A tryptophan, the largest of the aromatic residues, sits in a loop of Amoebiasin-2, the Entamoeba protein that is the target here. The starting design is a 93-residue minibinder.

Target sequence: MKQFIFFALLCTSTYAAIHILTEKEDHATLHISFNDLIKIQLRTNPSTGYAWNIEYPTDTFSLSQDTIKAEPHPSGMVGFPSIREIQLKPLKVGTTTIKLGYSRPWEKGKEPLRSLTYSVVIR

Starting binder: QAARRNLTPEQRAEVEEPRKGMLKFLAENPDLDSNAGTGIRLILQAIVERSGNPEARRLFDRAVRERSAERLRELLEYLGPPGFENYFPPDPQ

Co-folded model of the target and the binder:
Amino acid sequence: MKQFIFFALLCTSTYAAIHILTEKEDHATLHISFNDLIKIQLRTNPSTGYAWNIEYPTDTFSLSQDTIKAEPHPSGMVGFPSIREIQLKPLKVGTTTIKLGYSRPWEKGKEPLRSLTYSVVIR
Amino acid sequence: QAARRNLTPEQRAEVEEPRKGMLKFLAENPDLDSNAGTGIRLILQAIVERSGNPEARRLFDRAVRERSAERLRELLEYLGPPGFENYFPPDPQ
């Protein structure tokens, strides 16, 4: 039954993957295939006026999802804890950078409270 | 009926600063399709959903349909400071 191993390897070679990025992957380098997706999942509290601003090359990625969902939270919490989910799809191969800043959108030019950088190699 | 929140000056600034900042930005930036406009839209979406107020929802949906900073300003004016503060979830510490 030496042929089973060969068939199993063929069945695993065709899938697109979804790569999850959170604050933990800051400064990481992500290696993806052209047909893969990137999902960035970040905590935010909109009632504070702070939000994530994303910068990416629009010739390299398309934005296919951008949502925010409030999380259930214990009573007594201040603000609206939420998860922002941004999905990016590659448009071409190459090496590029995605940057995010956590700031108030109307205070352009001020230093963000937090910054994230992801390096992405698309093959 | 007055607002029931007994906010310290610091807590009040945390509520009023975002609202004032949004109003100022929306007045100065009529094009909602910018990165900063997207951020404000998402913040207001969360407030509207939490409020459960059907008129606030209608105003928000119109603003998104029209891609209009002026319509978002109208929503924020409709809520007012008391309406905004009522959907801010302060904990009576």
């Amino acid at each position: 039954m030496k042929q089973f191993i060969f068939f199993a390897l063929l069945c695993t070679s065709t899938y697109a993957a979804i790569h999850i990025l959170t604050e933990k992957e800051d400064h990481a380098t992500l290696h993806i295939s052209f047909n893969d997706l990137i999902k960035i999942q970040l905590r935010t509290n909109p009632s504070t006026g702070y939000a994530w601003n994303i910068e990416y090359p629009t010739d390299t990625f398309s934005l296919s999802q951008d949502t925010i969902k409030a999380e259930p939270h214990p009573s007594g919490m201040v603000g609206f804890p939420s998860i922002r989910e941004i999905q990016l799809k590659p448009l071409k191969v190459g090496t590029t950078t995605i940057k995010l800043g956590y700031s108030r959108p109307w205070e352009k030019g001020k230093e963000p409270l937090r910054s994230l950088t992801y390096s992405v190699v698309i093959r | 009926q007055a607002a029931r929140r007994n906010l310290t000056p610091e807590q009040r600034a945390e509520v009023e600063e975002p609202r004032k900042g949004m109003l100022k930005f929306l007045a100065e930036n009529p094009d909602l399709d910018s990165n900063a406009g997207t951020g404000i839209r998402l913040i207001l979406q969360a407030i509207v959903e939490r409020s459960g107020n059907p008129e606030a929802r209608r105003l928000f949906d119109r603003a998104v349909r029209e891609r209009s900073a002026e319509r978002l300003r109208e929503l924020l004016e409709y809520l007012g400071p008391p309406g905004f503060e009522n959907y801010f979830p302060p904990d009576p510490q």

Every structure and binding outcome below is a prediction from a modelled interface, not a measurement. Substitutions are always in the binder, and each mutant is built on and compared with the incumbent, the best design so far.

## Mutant 1

Tighter or looser binding after N35K+A46N?

Result: Neither, by prediction. Both substitutions lie in helix 2. The binder finds no reliable placement on the target with or without them, and the start remains the incumbent.

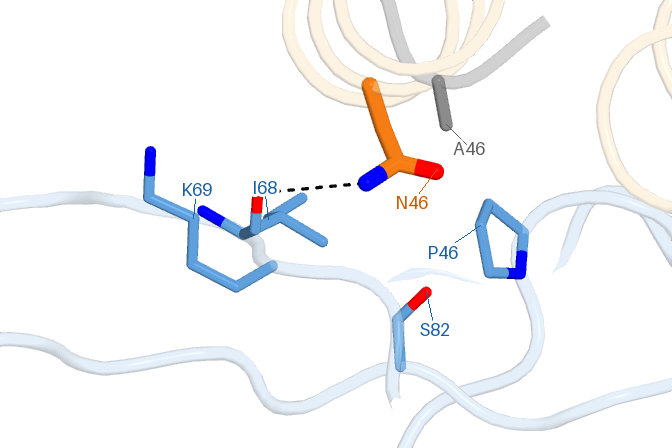
A46N near Pro46, Ile68, Lys69 and Ser82, with the old side chain gray, the new one orange and target residues blue. Here and below, any dashes link polar atoms that lie close in one sampled model; the text counts only contacts that most of the models share.

## Mutant 2

Would one expect I43L+F88D to bind less well than the incumbent?

Result: No, comparable binding is expected. Reshaping a helix 2 side chain and making a loop residue acidic leaves the binding mode unresolved. Neither is kept.

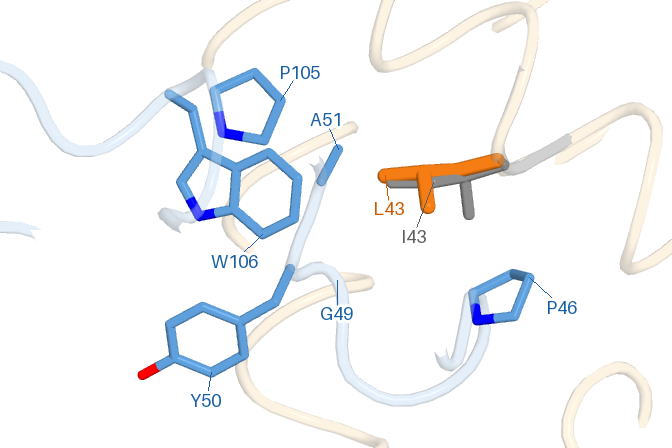
I43L near target Pro46, Gly49, Pro105 and Trp106.

## Mutant 3

Is A3P+F88L deleterious to binding?

Result: No, it is predicted to be advantageous and becomes the incumbent. The binder now docks credibly. Neither new loop residue touches the target consistently, so their contacts do not explain the gain.

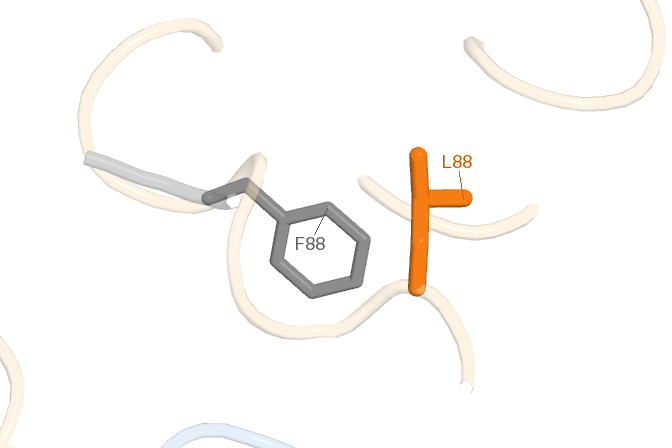
F88L, with the old binder laid onto the new pose and no target residue close enough to draw.

## Mutant 4

Does F25Q damage the interface?

Result: No, predicted binding benefits, and the substitution is kept. In helix 1, Phe25 rests against target Lys108, whereas Gln25 meets target Trp106. A polar side chain may suit this partly charged loop better. Binder Arg50 also reaches target Phe80, although binder Glu17 nears the like-charged target Glu107.

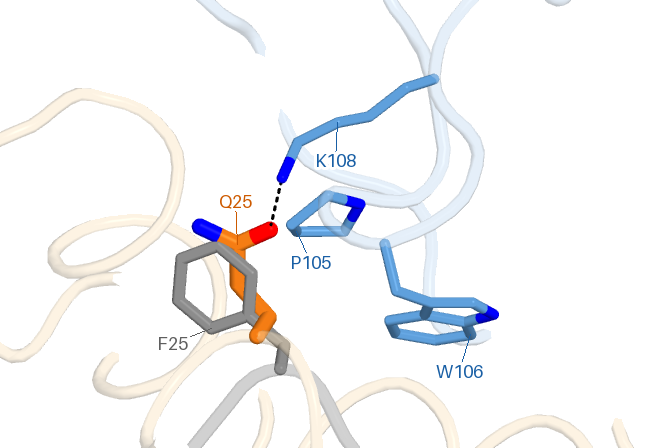
F25Q beside target Pro105, Trp106 and Lys108.

## Mutant 5

Would G21K+N86W count as affinity-maturing?

Result: No, computed affinity erodes sharply, and the pair is dropped. Gly21 in helix 1 grazes target Trp106, and Asn86 in helix 5 grazes target Ser47. The mutant has no dependable placement, perhaps because one or both larger side chains lack room.

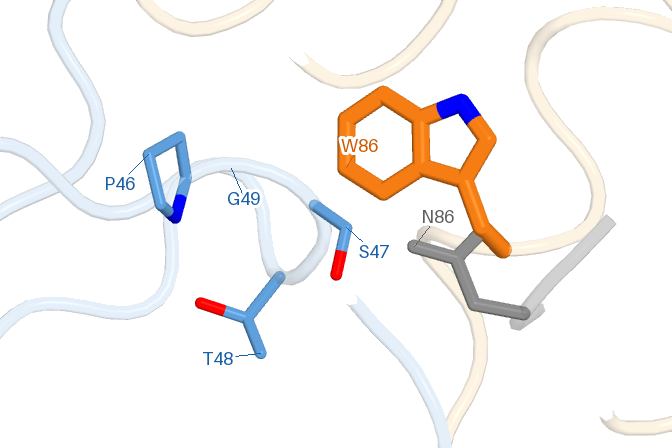
N86W near target Pro46, Ser47, Thr48 and Gly49.

## Mutant 6

Will L42Q+L59R let the binder engage more strongly?

Result: No, far less strongly in the model, so the incumbent stays. Leu42 in helix 2 lies against target Ile68 and Arg84, while Leu59 in helix 3 makes no lasting target contact. Replacing both leaves the docking uncertain, possibly by disturbing the interface or the binder's own fold.

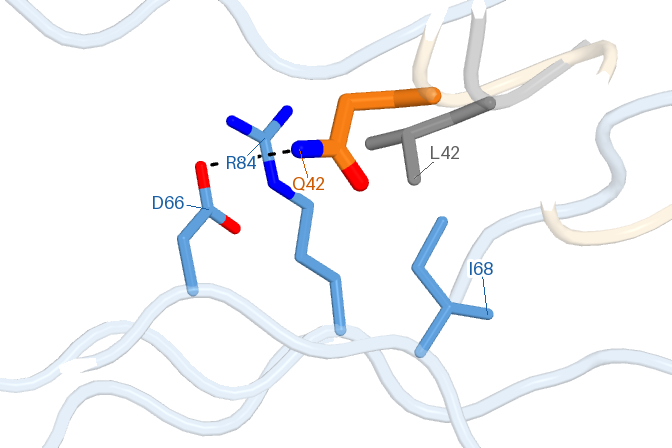
L42Q beside target Asp66, Ile68 and Arg84.

## Mutant 7

Tighter or looser binding after L42Q+L88M?

Result: Tighter, by prediction, and both carry forward. Gln42 retains target Ile68 and Arg84 and adds Pro46. In the loop, Met88 brushes target Ser47, Thr48 and Gly49, where leucine brushes only Ser47. The binder shifts, bringing its Ala46 onto target Ser47 and its Glu17 away from target Glu107, while its Arg50 leaves target Phe80. This makes L59R the likelier culprit in mutant 6, though it is not tested alone.

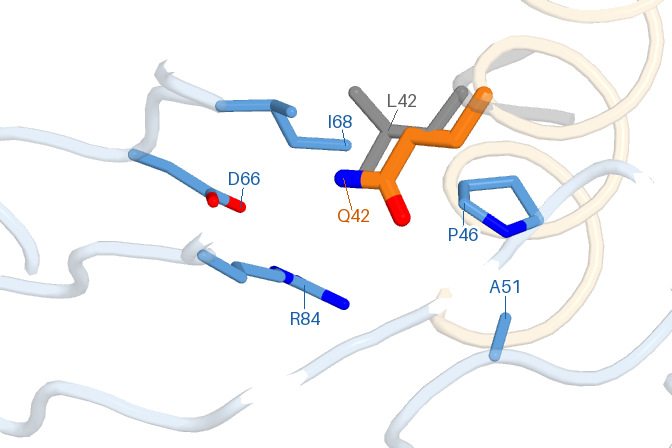
L42Q among target Pro46, Ile68 and Arg84.

## Mutant 8

Would one expect P18V+E28Q to bind less well than the incumbent?

Result: Yes, much weaker binding is expected, and both are discarded. In helix 1, Pro18 leans on target Trp106 and Glu28 forms a salt bridge with target Lys108. The mutant no longer docks convincingly, which could reflect the lost ring, the lost charge or both.

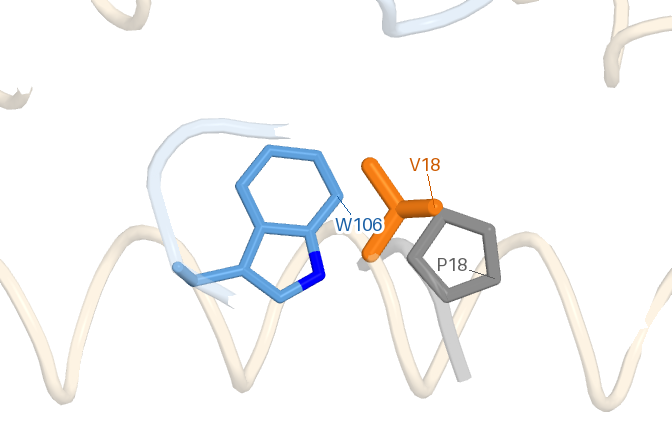
P18V beside target Trp106.

## Mutant 9

Is P89D deleterious to binding?

Result: No, it brings a large predicted gain and joins the incumbent. Loop residue Pro89 simply rests on target Ser47. Asp89 hydrogen-bonds to that serine, including backbone to backbone, and also contacts target Thr48. Unlike proline, aspartate has a backbone NH and a polar side chain, which plausibly explains the gain. Binder Arg50 also meets target Val78.

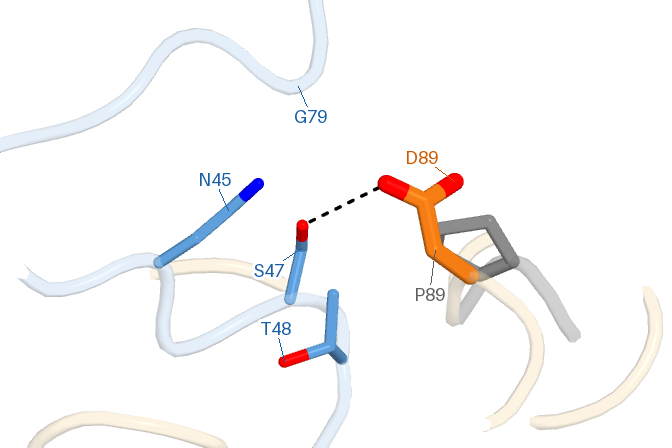
P89D among target Asn45, Ser47, Thr48 and Gly79.

## Mutant 10

Does Q25Y+R50T damage the interface?

Result: Yes, predicted binding suffers, so neither is kept. Tyr25 preserves the contact with target Trp106, but in helix 2 the short Thr50 only skims the target loop around Val78. Binder Glu17 gains a salt bridge to target Arg104, while binder Glu28, Asp89 and Asp91 lose polar links to target Lys108, Ser47 and Tyr50, respectively. These scattered losses may explain the decline.

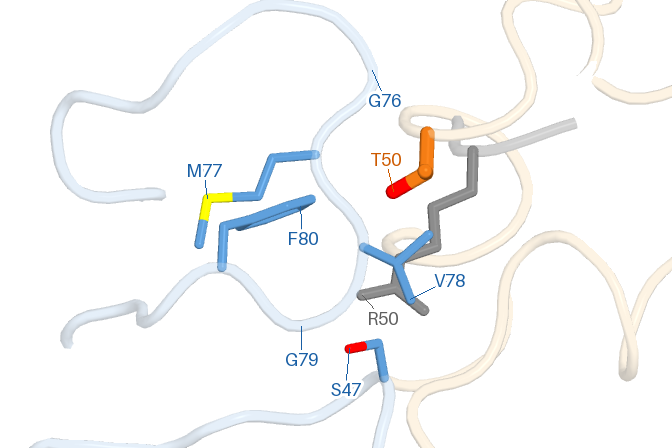
R50T near target Gly76, Met77, Val78 and Phe80.

## Mutant 11

Would M88L count as affinity-maturing?

Result: No, computed affinity erodes, and methionine stays. Met88 lightly touches target Ser47, Thr48, Gly49 and Trp106, whereas leucine holds no steady contact. The binder shifts, gaining contact with target Trp52 and Ile54, but its Ile40, Gln42 and Arg50 each lose packing. Methionine's flexible reach may help seat the binder.

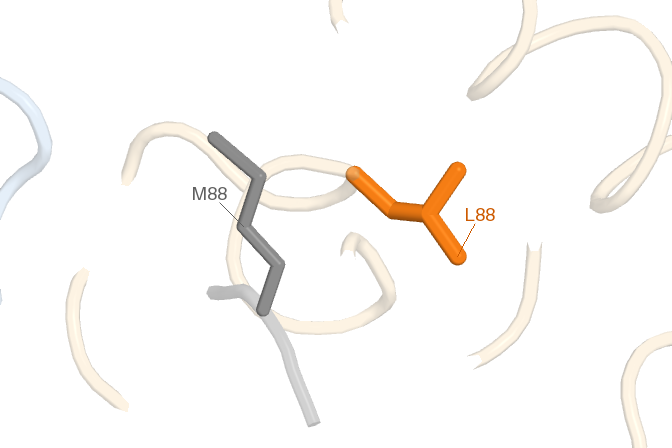
M88L, with the old binder laid onto the new pose and no target residue near enough to show.

## Mutant 12

Will I43L let the binder engage more strongly?

Result: No, far less strongly in the model, and it is rejected. Ile43 nestles against target Pro46, Gly49 and Pro105; leucine meets Ser47, Gly49 and Trp106. Binder Ile40 also loses target Pro105, and binder Gln42 loses target Arg84. Since the side chains are isomers, shape probably matters here. Mutant 2 may hide this cost because it has no settled interface to lose.

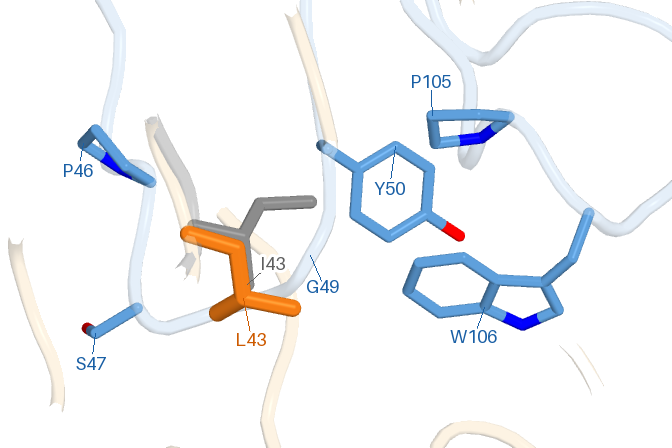
I43L among target Pro46, Ser47, Gly49, Pro105 and Trp106.

## Mutant 13

Tighter or looser binding after Q42F+D91N?

Result: Neither, really, by prediction, so the incumbent stands. Phe42 keeps target Ile68 and Arg84 and trades Pro46 for Asp66 and Thr67. In the loop, neutral Asn91 gives up aspartate's salt bridge with target Arg104 and hydrogen bond to target Tyr50. A gain may offset a loss, or both effects may be small.

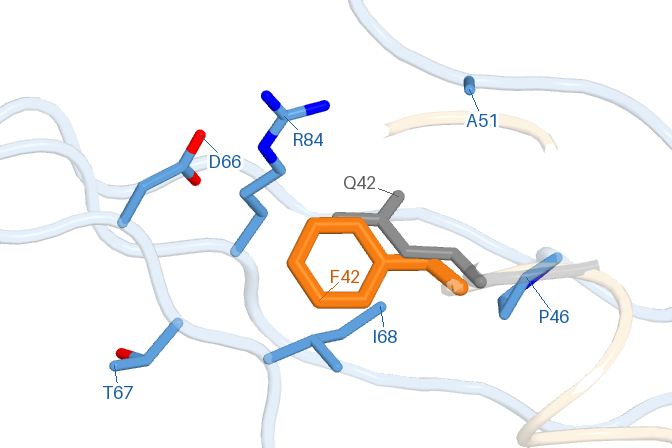
Q42F near target Asp66, Thr67, Ile68 and Arg84.

## Mutant 14

Would one expect N35H to bind less well than the incumbent?

Result: Yes, weaker binding is expected, and Asn35 stays. Both residues contact target Asn53 and hydrogen-bond to the backbone of target Ile54. Histidine even adds a hydrogen bond to the former and packing on the latter, so the contacts do not explain the loss.

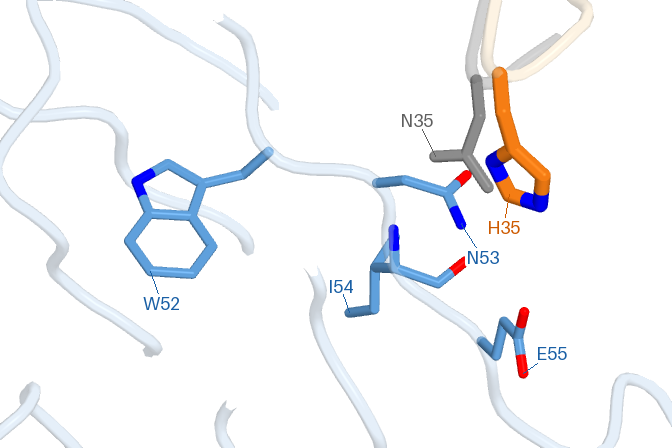
N35H beside target Trp52, Asn53, Ile54 and Glu55.

## Mutant 15

Is P18M+A46Y deleterious to binding?

Result: No, it is predicted to help, and both are adopted. Met18 keeps target Trp106 and reaches Thr48. Tyr46 keeps target Pro46 and Ser47, adds Phe80 and hydrogen-bonds to the Gly79 backbone. Binder Glu14 pairs with target Arg104, and binder Arg50 moves from target Val78 to Gly76, though binder Glu28 loses its salt bridge. Fuller coverage of the target's loops may be the reason, but neither substitution can be credited alone.

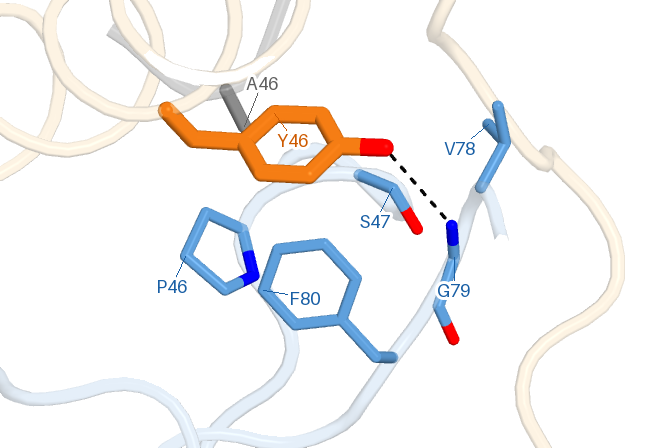
A46Y among target Pro46, Ser47, Gly79 and Phe80.

## Mutant 16

Does N35G+Y46P damage the interface?

Result: Yes, predicted binding suffers badly, and the pair is dropped. Gly35 loses the hydrogen bonds to target Ile54 and Glu55. The new proline still touches target Pro46 and Phe80 but loses Ser47 and the Gly79 bond. Glycine and proline also tend to destabilize helices, so helix 2 itself may weaken.

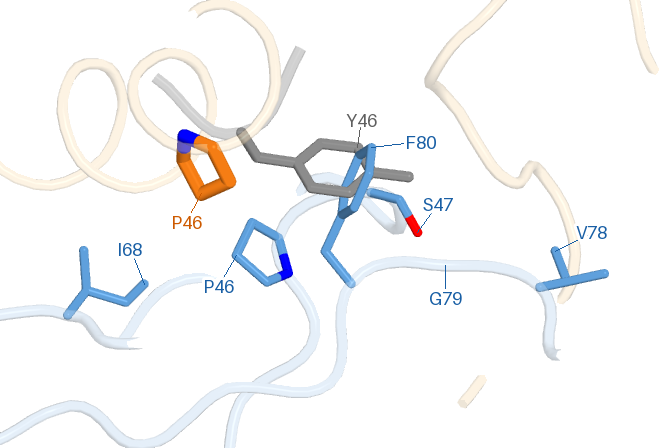
Y46P near target Pro46, Ser47, Gly79 and Phe80.

## Mutant 17

Would Q42M+M88Y count as affinity-maturing?

Result: No, computed affinity erodes, and the incumbent stays. Met42 adds target Asp66 and Thr67, but Tyr88 only grazes target Ser47, against which methionine packs. Despite gains elsewhere, binder Met18 loses target Thr48 and binder Ile43 loses target Trp106. A cost from replacing Met88 would fit mutant 11, though either substitution could be responsible.

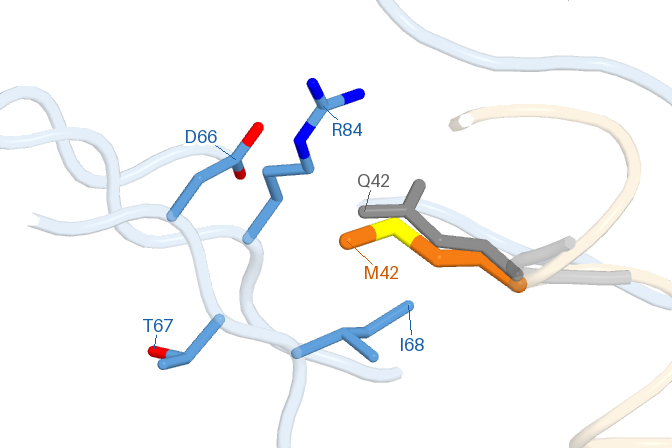
Q42M beside target Asp66, Thr67, Ile68 and Arg84.

## What the target asks of a binder

The best design overall is mutant 15, which carries A3P+P18M+F25Q+L42Q+A46Y+F88M+P89D. It has a confidently modelled interface and is predicted to bind far better than the start.

Final binder: QAPRRNLTPEQRAEVEEMRKGMLKQLAENPDLDSNAGTGIRQILQYIVERSGNPEARRLFDRAVRERSAERLRELLEYLGPPGFENYMDPDPQ

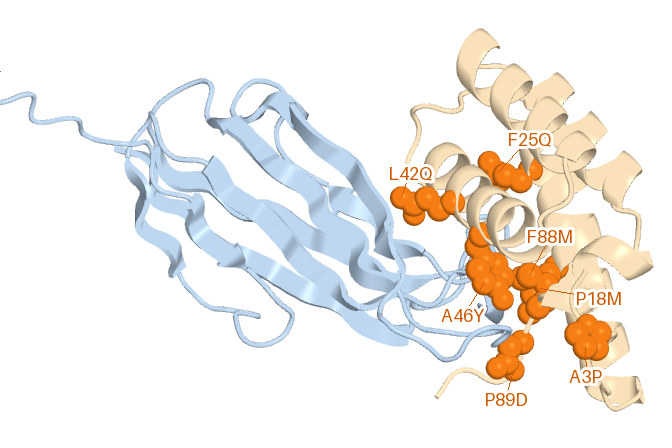
The final complex, with the target pale blue, the binder pale orange and side chains that differ from the start as orange spheres.

The predictions favor nonpolar cover for target Pro105 and Trp106, supplied by binder Met18, Met22, Ala36, Ile40 and Ile43, the last with isoleucine's particular branching. Polar partners flank this patch: binder Glu14 for target Arg104, and binder Gln25 for target Lys108.

Along helix 2, the favored design has a compact amide at 35 for the target strand around Ile54, glutamine at 42 against target Ile68 and Arg84, and tyrosine at 46 and arginine at 50 to pack on target Phe80 and hydrogen-bond to its loop's backbone. At target Ser47, the predictions favor a flexible methionine at binder position 88 and, above all, a hydrogen-bonding aspartate at 89.

They disfavor leucine at binder positions 43 and 88, and histidine at 35. On the less specific evidence of paired substitutions, they also caution against bulk at 21 and 86, arginine at 59, a short side chain at 50, and helix-breaking residues in helix 2.